A tryptophan, the only one in the target, marked one end of the binding site on this STAS domain-containing protein. From there the site ran across a serine-rich helix tip to a patch of leucines, a tyrosine and an aspartate.

Target sequence: MSRIQAEKQQNTLNLIGELDAHSLNDLWSTQKTLLNGVTDINVTQVTRVDSSGLATLVYFCNQYNIKLTGISPQLQTLIELYDLQTVINQ

Starting minibinder, 68 residues: SAYINDSPENARIMFGRLEFLYKRILRKVEKTQPKGRVRRVKDGYKRARTPTELDRLVDYAEELVINH

This is the structural model for those sequences.
């Protein structure tokens, strides 16, 4: 009963729902399989991101050389708050 | 609270990523908050041992900066 769903379409991983301390574990435990072949993570349908969620996105993008797309105004505010513009590709 | 801690390697990586975020938000806390509040944040960092504890601290620091 995860608050986050992951749907892979071609080379895009679509995340849907809440990305936070309560929903992260399945993504972390399955990351190698989940992110295999992925070139971008689309977060258009992510409704909530906390600091753990942001840390996870930054790690996945950097570790697997993945671009982050569909960034909401709320997520953009967090990226600016932490001065992550130069750390996150795209 | 123990989700990332199910794997010691993943917990260590998450802790490191949260430390990265902490160091960035701490600069904003130092610029916007009175010395007593800054000291409380720094003391919380010294005590944090798990990703859950550090996440709580980072969230608290975010609120301080956002709310002034």
């Amino acid at each position: 009963m995860s608050r986050i769903q992951a749907e892979k379409q071609q080379n895009t991983l679509n995340l849907i729902g809440e990305l936070d301390a309560h929903s992260l574990n399945d993504l972390w435990s399955t990351q190698k399989t989940l992110l295999n072949g992925v070139t971008d993570i689309n977060v258009t349908q992510v409704t909530r991101v906390d600091s753990s969620g942001l840390a996870t996105l930054v790690y996945f993008c950097n570790q697997y050389n993945i671009k982050l797309t569909g960034i909401s105004p709320q997520l953009q505010t967090l990226i600016e708050l932490y001065d992550l513009q130069t750390v996150i590709n795209q | 609270s123990a989700y990332i801690n199910d794997s010691p390697e993943n917990a260590r990586i998450m802790f490191g990523r949260l430390e990265f975020l902490y160091k960035r938000i701490l600069r904003k806390v130092e610029k916007t908050q009175p010395k007593g509040r800054v000291r409380r944040v720094k003391d919380g960092y010294k005590r944090a041992r798990t990703p859950t504890e550090l996440d709580r601290l980072v969230d608290y620091a975010e609120e301080l900066v956002i709310n002034h």

All structures and outcomes here were computed, so each verdict reflects a prediction about the interface and not a measured affinity.

Helix 1 of the binder stretched from target Trp28 to target Leu81, Tyr82, Asp83 and Leu84. Helix 3 lay beside target Asp50, Ser51 and Ser52 and also reached Leu81 and Tyr82, while the binder's N-terminal loop met target Ala21 and Asn25. Each variant was built on and compared with the reference, the best design up to that point. All mutations were in the binder.

## Variant 1

The N-terminal loop mutation p.Tyr3Arg left predicted affinity about the same. The tyrosine had rested against target Ala21, whereas the arginine only grazed target Asn25. The aromatic contact seemed to contribute little, and the starting design remained the reference.

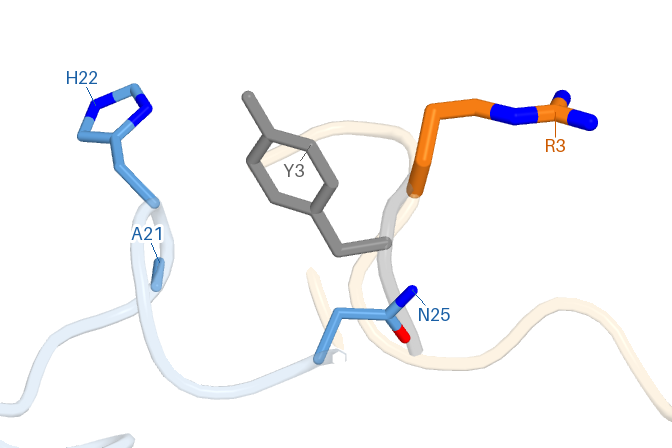
The p.Tyr3Arg site, with the old side chain in gray, the new one in orange, and target Ala21, His22 and Asn25 in blue. In every panel, a dashed line is a polar contact in that particular model; a bond that most other predictions lack is treated as absent in the text.

## Variant 2

Together, p.Tyr3Glu in the loop and p.Asn10Glu in helix 1 decreased predicted affinity. Binder position 3 traded its contact with target Ala21 for a backbone hydrogen bond to target Asn25. Binder positions 10 and 14 both lost target Trp28, and binder Ile13 lost target Tyr59. Poorer coverage of these aromatic rings may have outweighed a new hydrogen bond from binder Lys28 to the backbone of target Glu80, though neither mutation was tested alone.

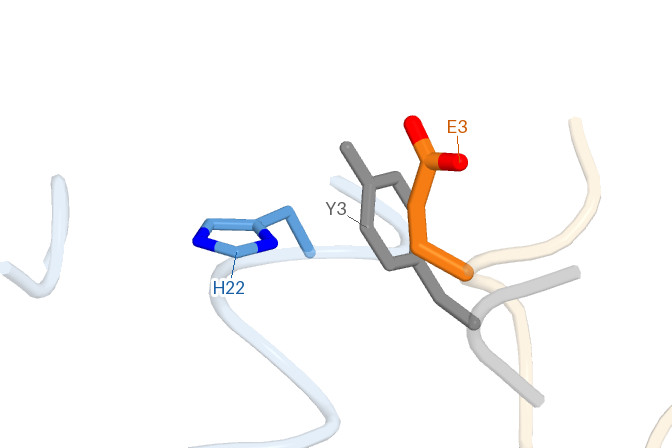
The p.Tyr3Glu site near target His22, with the old binder laid onto the new pose.

## Variant 3

With p.Tyr3Gln in the loop and p.Leu21Tyr in helix 1, predicted affinity decreased sharply. Binder Leu21 had sat against target Leu54, Ala55 and Tyr82; the tyrosine gave up Leu54 and reached Leu84. Binder Phe20 and Arg24 in turn lost target Leu84, and Arg24 lost its hydrogen bond to the backbone of target Asp83. The larger, more polar ring plausibly displaced its neighbours, although binder Gln3, which only brushed the target, could have shared the cost.

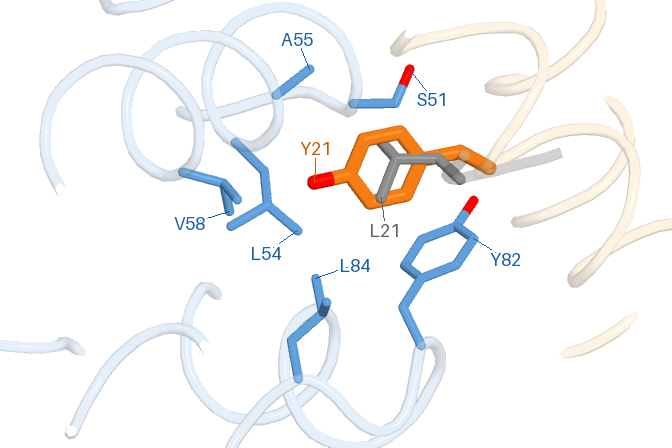
The p.Leu21Tyr site among target Ser51, Leu54, Ala55, Val58, Tyr82 and Leu84.

## Variant 4

In helix 3, p.Glu62Ala increased predicted affinity. The glutamate had lain against target Leu81 and Tyr82 and hydrogen-bonded to the latter, while the alanine hardly reached either. Elsewhere, binder Met14 gained contact with target Ser52, binder Leu18 met target Ser51, and binder Asp59 bonded to that serine's backbone, although contacts with target Leu54 and Leu84 were lost.

A carboxylate pays to shed water beside nonpolar groups, and one hydrogen bond may not have covered that cost. Removing its bulk may also have let the helices seat better. This variant became the reference.

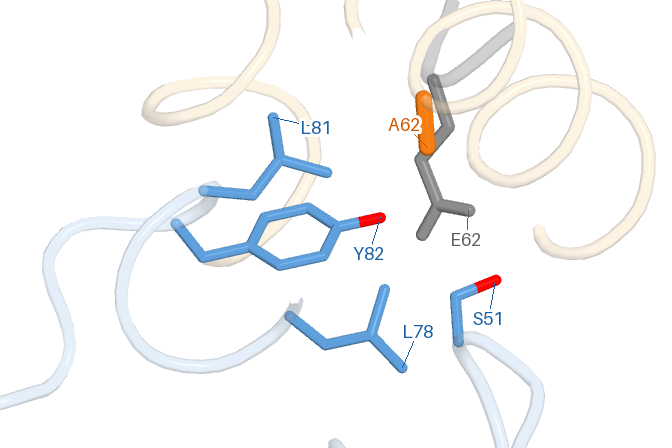
The p.Glu62Ala site beside target Ser51, Leu78, Leu81 and Tyr82.

## Variant 5

Predicted affinity held steady with p.Arg17Thr in helix 1. The arginine had leaned on target Tyr59, and the shorter threonine met target Ala55 and Val58 instead, with small shifts at binder Leu18 and Leu21. One set of contacts apparently substituted for the other, and the mutation was not kept.

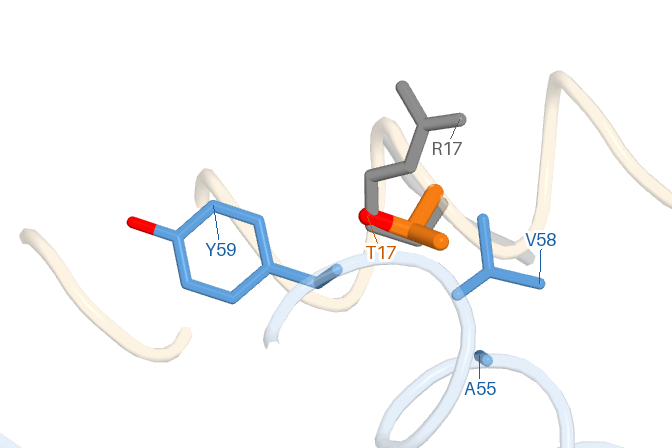
The p.Arg17Thr site facing target Ala55, Val58 and Tyr59.

## Variant 6

The loop pair p.Ala2His and p.Tyr3Val made no clear difference to predicted affinity. The histidine settled against target His22, which the alanine had only skimmed. The valine lost the tyrosine's contacts with target Ala21 and Ser52 but made a backbone hydrogen bond to target Asn25. The loop seemed to have several comparable arrangements, and the reference stood.

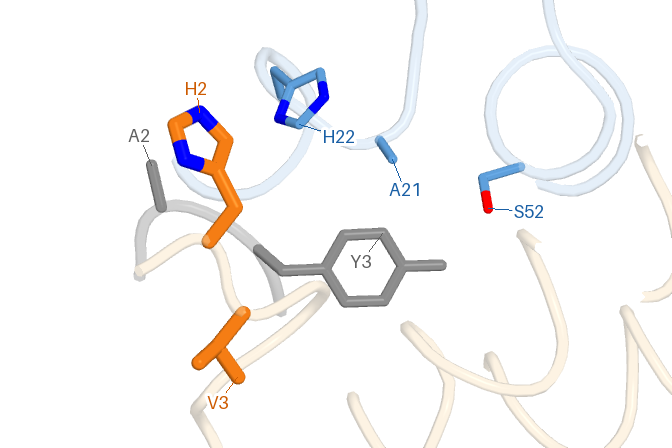
The p.Ala2His and p.Tyr3Val sites with target Ala21, His22 and Ser52.

## Variant 7

Combining p.Ile25His in helix 1 with p.Ala62Arg in helix 3 caused a large decrease in predicted affinity. Binder Ile25 had covered target Leu81 and Tyr82, with binder Ala62 just within reach of both. The variant could not be placed reliably on the target, so its contacts were unknown. A polar ring and a long cation probably suited this hydrophobic patch poorly, but their effects could not be separated.

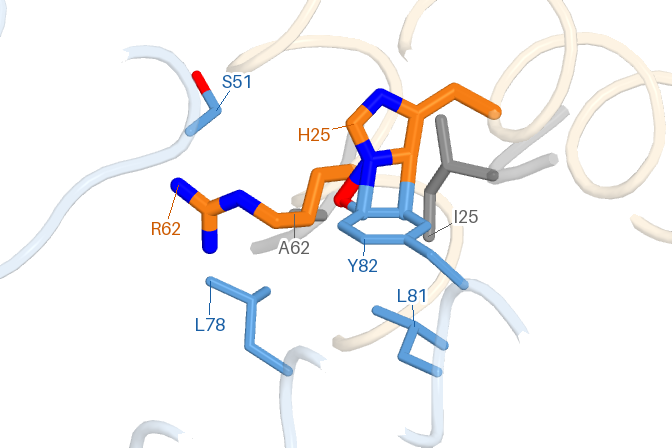
The p.Ile25His and p.Ala62Arg sites with target Ser51, Leu78, Leu81 and Tyr82.

## Variant 8

After p.Asp6Asn in the loop, predicted affinity was essentially unchanged. Both side chains made only glancing contact with target Asn25. Removing the charge while keeping the shape appeared to offer nothing, so the reference kept its aspartate.

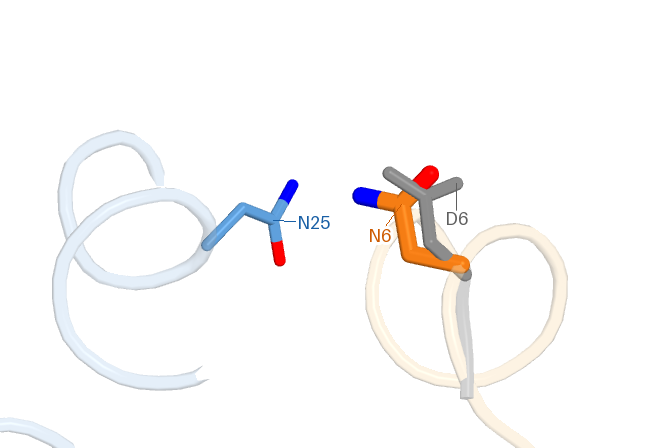
The p.Asp6Asn site next to target Asn25.

## Variant 9

The helix 1 mutations p.Arg24Met and p.Lys28Val greatly decreased predicted affinity. Binder Arg24 had hydrogen-bonded to the backbone of target Tyr82 and Asp83. Binder Lys28 had bonded to the backbone of target Leu81 and formed a salt bridge with target Asp83. No trustworthy binding geometry emerged for the variant. Neither new side chain can donate a hydrogen bond or pair with a carboxylate, so the two mutations probably removed a polar anchor between them.

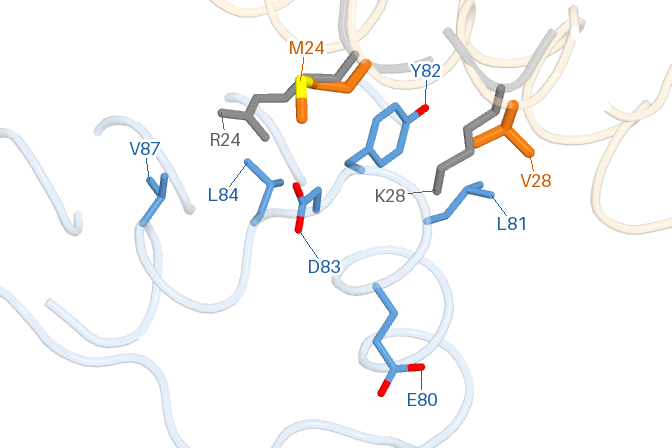
The p.Arg24Met and p.Lys28Val sites with target Glu80, Leu81, Tyr82, Asp83, Leu84 and Val87.

## Variant 10

Pairing p.Ile4Asn in the loop with p.Lys28Arg in helix 1 kept predicted affinity level. Binder position 4 let go of target Trp28, but binder Tyr3 picked up that ring and target Leu24. The arginine lacked the lysine's salt bridge to target Asp83, yet bonded to the backbone of target Glu80 as well as Leu81. The salt bridge thus looked replaceable when a basic side chain still engaged the backbone. Neither mutation was carried forward.

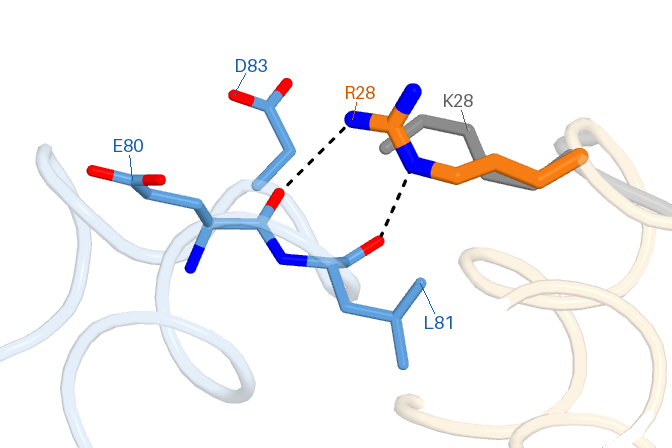
The p.Lys28Arg site near target Glu80, Leu81 and Asp83.

## Variant 11

On its own, p.Leu21Val decreased predicted affinity steeply. From the middle of helix 1, the leucine had touched target Ser51, Ala55, Tyr82 and Leu84; with valine, the modelled complex was too uncertain to interpret. Valine is shorter, branches near the backbone and is less favorable in a helix, so it may have left this hollow underfilled. Alongside variant 3, this suggested that shape mattered here as well as hydrophobicity.

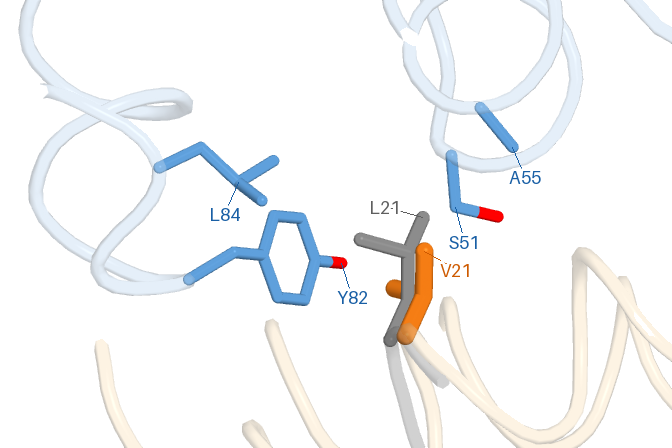
The p.Leu21Val site with target Ser51, Ala55, Tyr82 and Leu84.

## Variant 12

Also in helix 1, p.Met14Gln produced a large decrease in predicted affinity. The methionine had nestled against target Trp28 and Ser52, whereas the glutamine scarcely reached target Leu24 and Trp28. Binder Asn10 also lost the tryptophan, and helix 3 lost contacts with target Ser51 and Ser52. New contacts from binder Arg17, including a hydrogen bond to target Thr56, did not compensate. Since glutamine and methionine are similar in length, polarity was the likely problem.

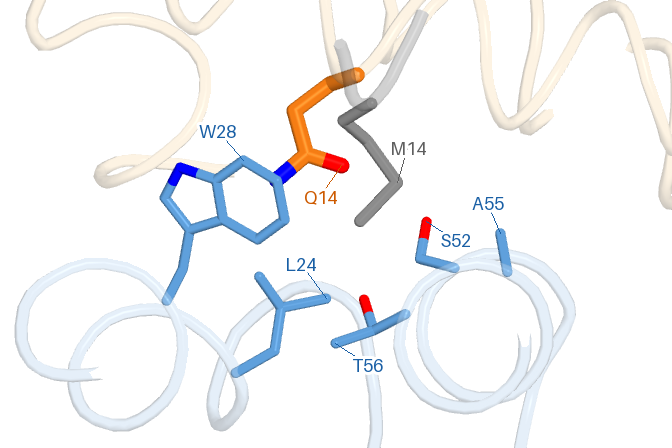
The p.Met14Gln site among target Leu24, Trp28, Ser52, Ala55 and Thr56.

## Variant 13

With p.Asp6Leu in the loop and p.Asp55Ala in helix 3, predicted affinity increased. The leucine lay against target Asn25 and Trp28, where the aspartate had only grazed Asn25. Binder Asp55 had hydrogen-bonded to target Ser52 but sat close to the like charge of target Asp50. The alanine removed that pairing and made a backbone hydrogen bond to target Ser51.

Added nonpolar cover for the tryptophan and relief of repulsion were both plausible causes, and neither was isolated. Both mutations entered the reference.

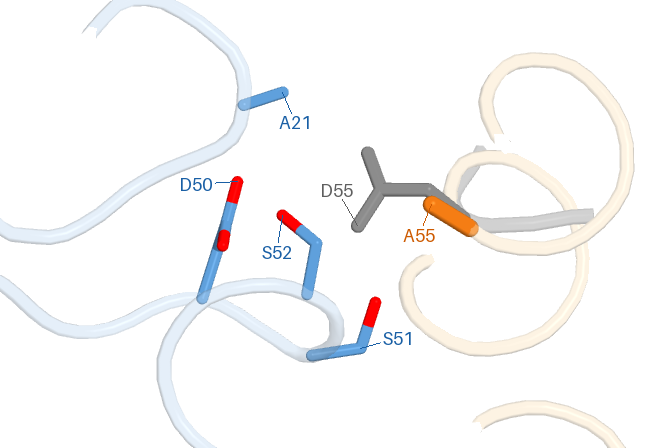
The p.Asp55Ala site beside target Ala21, Asp50, Ser51 and Ser52.

## Variant 14

Introducing p.Tyr3Ser in the loop and p.Ala55Ser in helix 3 left predicted affinity much as it was. Binder Ser3 made only faint contacts, but binder Ala2 took over the tyrosine's place against target Ala21 and His22. Binder Ser55 kept the backbone hydrogen bond to target Ser51, suggesting that either small, neutral residue could serve there. The reference was retained.

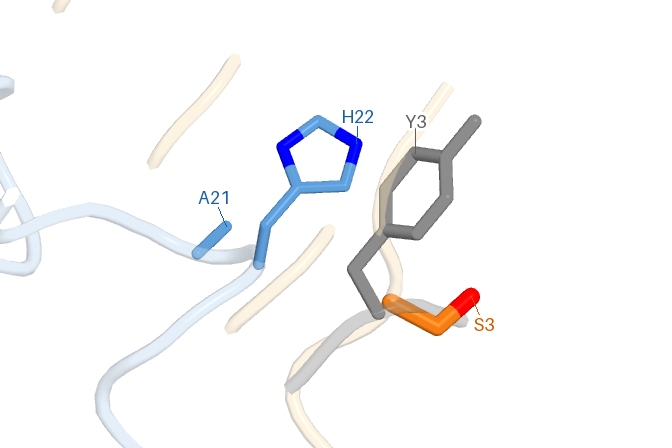
The p.Tyr3Ser site near target Ala21 and His22.

## Variant 15

The combination of p.Ile4Phe in the loop and p.Val58Tyr in helix 3 decreased predicted affinity. The phenylalanine kept target Ala21 and added Ser52, and the new tyrosine met target Ser51 and Tyr82 as the valine had. Binder Tyr3 lost its hold on target Ala21, His22 and Asn25, but other variants had tolerated changes there. Crowding by either new ring was possible, though the contacts did not settle the cause.

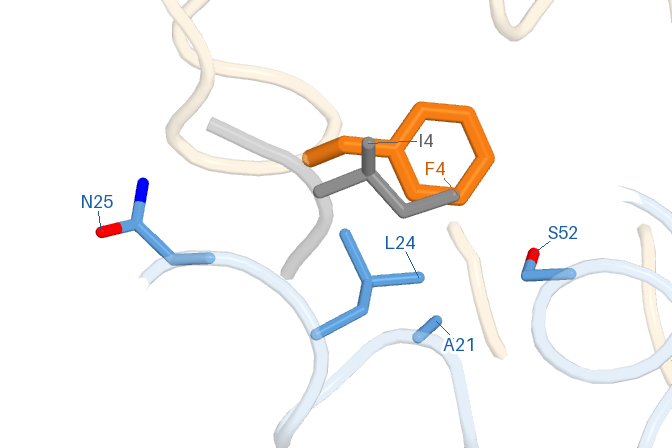
The p.Ile4Phe site with target Ala21, Leu24, Asn25 and Ser52.

## Variant 16

In helix 1, p.Ile25Trp led to a decrease in predicted affinity. The tryptophan touched target Leu81 and Tyr82, just as the isoleucine had. Along the same helix, however, binder Arg17 lost target Ala55, binder Leu21 lost target Leu54, and binder Lys28 lost its bond to the backbone of target Glu80. The bulky indole may have wedged the helix away from the surface.

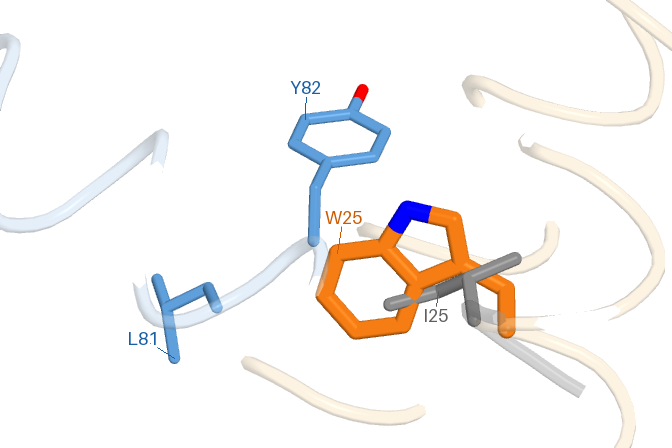
The p.Ile25Trp site against target Leu81 and Tyr82.

## Variant 17

The charge reversal p.Arg17Glu in helix 1 had no appreciable effect on predicted affinity. Both side chains rested on target Ala55 and Tyr59. Taken with the threonine of variant 5, this suggested that the position supplied modest packing regardless of charge. The arginine stayed.

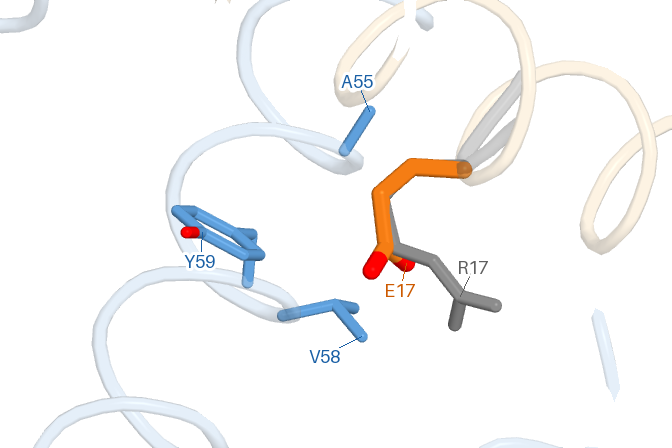
The p.Arg17Glu site facing target Ala55, Val58 and Tyr59.

## Variant 18

With p.Arg40Glu in helix 2, predicted affinity stayed about level. Neither residue made lasting contact with the target, which probably explained the indifference. Binder Lys28 lost its bond to the backbone of target Glu80 at no evident cost, and the mutation was not adopted.

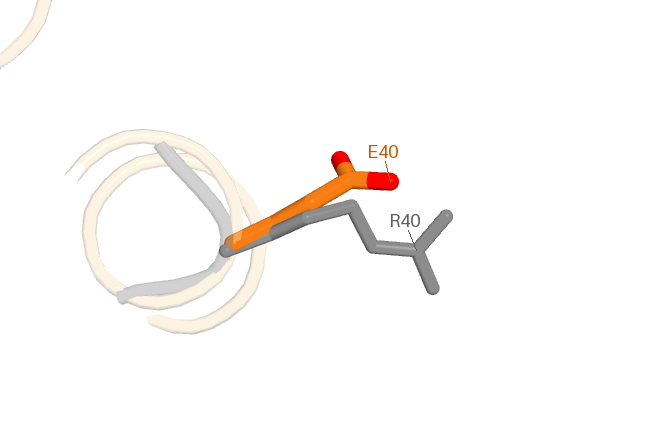
The p.Arg40Glu site, with no target residue close enough to be drawn.

## Overall best design

Variant 13 was the best of the series, carrying p.Asp6Leu, p.Asp55Ala and p.Glu62Ala. Its predicted affinity was far higher than that of the starting design, and its interface was modelled with confidence.

Final sequence: SAYINLSPENARIMFGRLEFLYKRILRKVEKTQPKGRVRRVKDGYKRARTPTELARLVDYAAELVINH

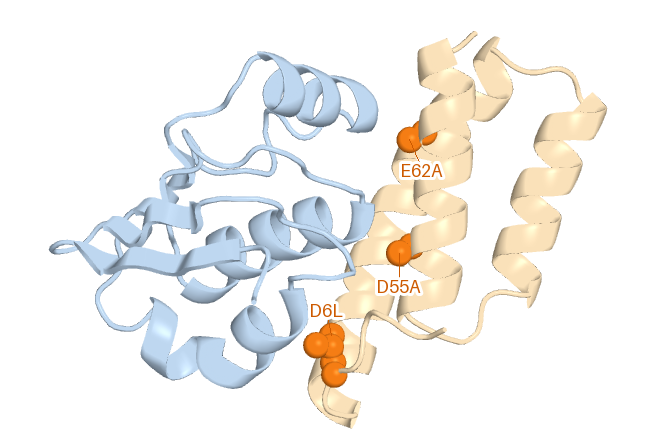
The whole final complex, with the target in pale blue, the binder in pale orange, and the side chains that differ from the start as orange spheres.

## What the predictions favored

The predictions favored well-fitted nonpolar side chains along binder helix 1: methionine at position 14 against target Trp28, leucine at 21 between target Leu54, Ala55, Tyr82 and Leu84, and isoleucine at 25 over target Leu81 and Tyr82. Single mutations showed a different thing to avoid at each: polarity at 14, a shorter branch at 21 and excess bulk at 25. Beside this core, binder positions 24 and 28, judged as a pair, called for long basic side chains able to hydrogen-bond to the target backbone from Glu80 to Asp83.

On binder helix 3, small neutral residues were favored over acids: alanine or serine at 55, near target Asp50, and alanine at 62, beside target Leu81 and Tyr82. Leucine at binder position 6 suited target Trp28, though its benefit was seen only together with the change at 55. Glutamate at binder position 10, aromatic rings at 4 and 58, and arginine at 62 appeared only in double mutants with decreased predicted affinity, so they warranted caution without individual blame. Binder positions 2, 3, 17 and 40 accepted substitutions and offered the most freedom.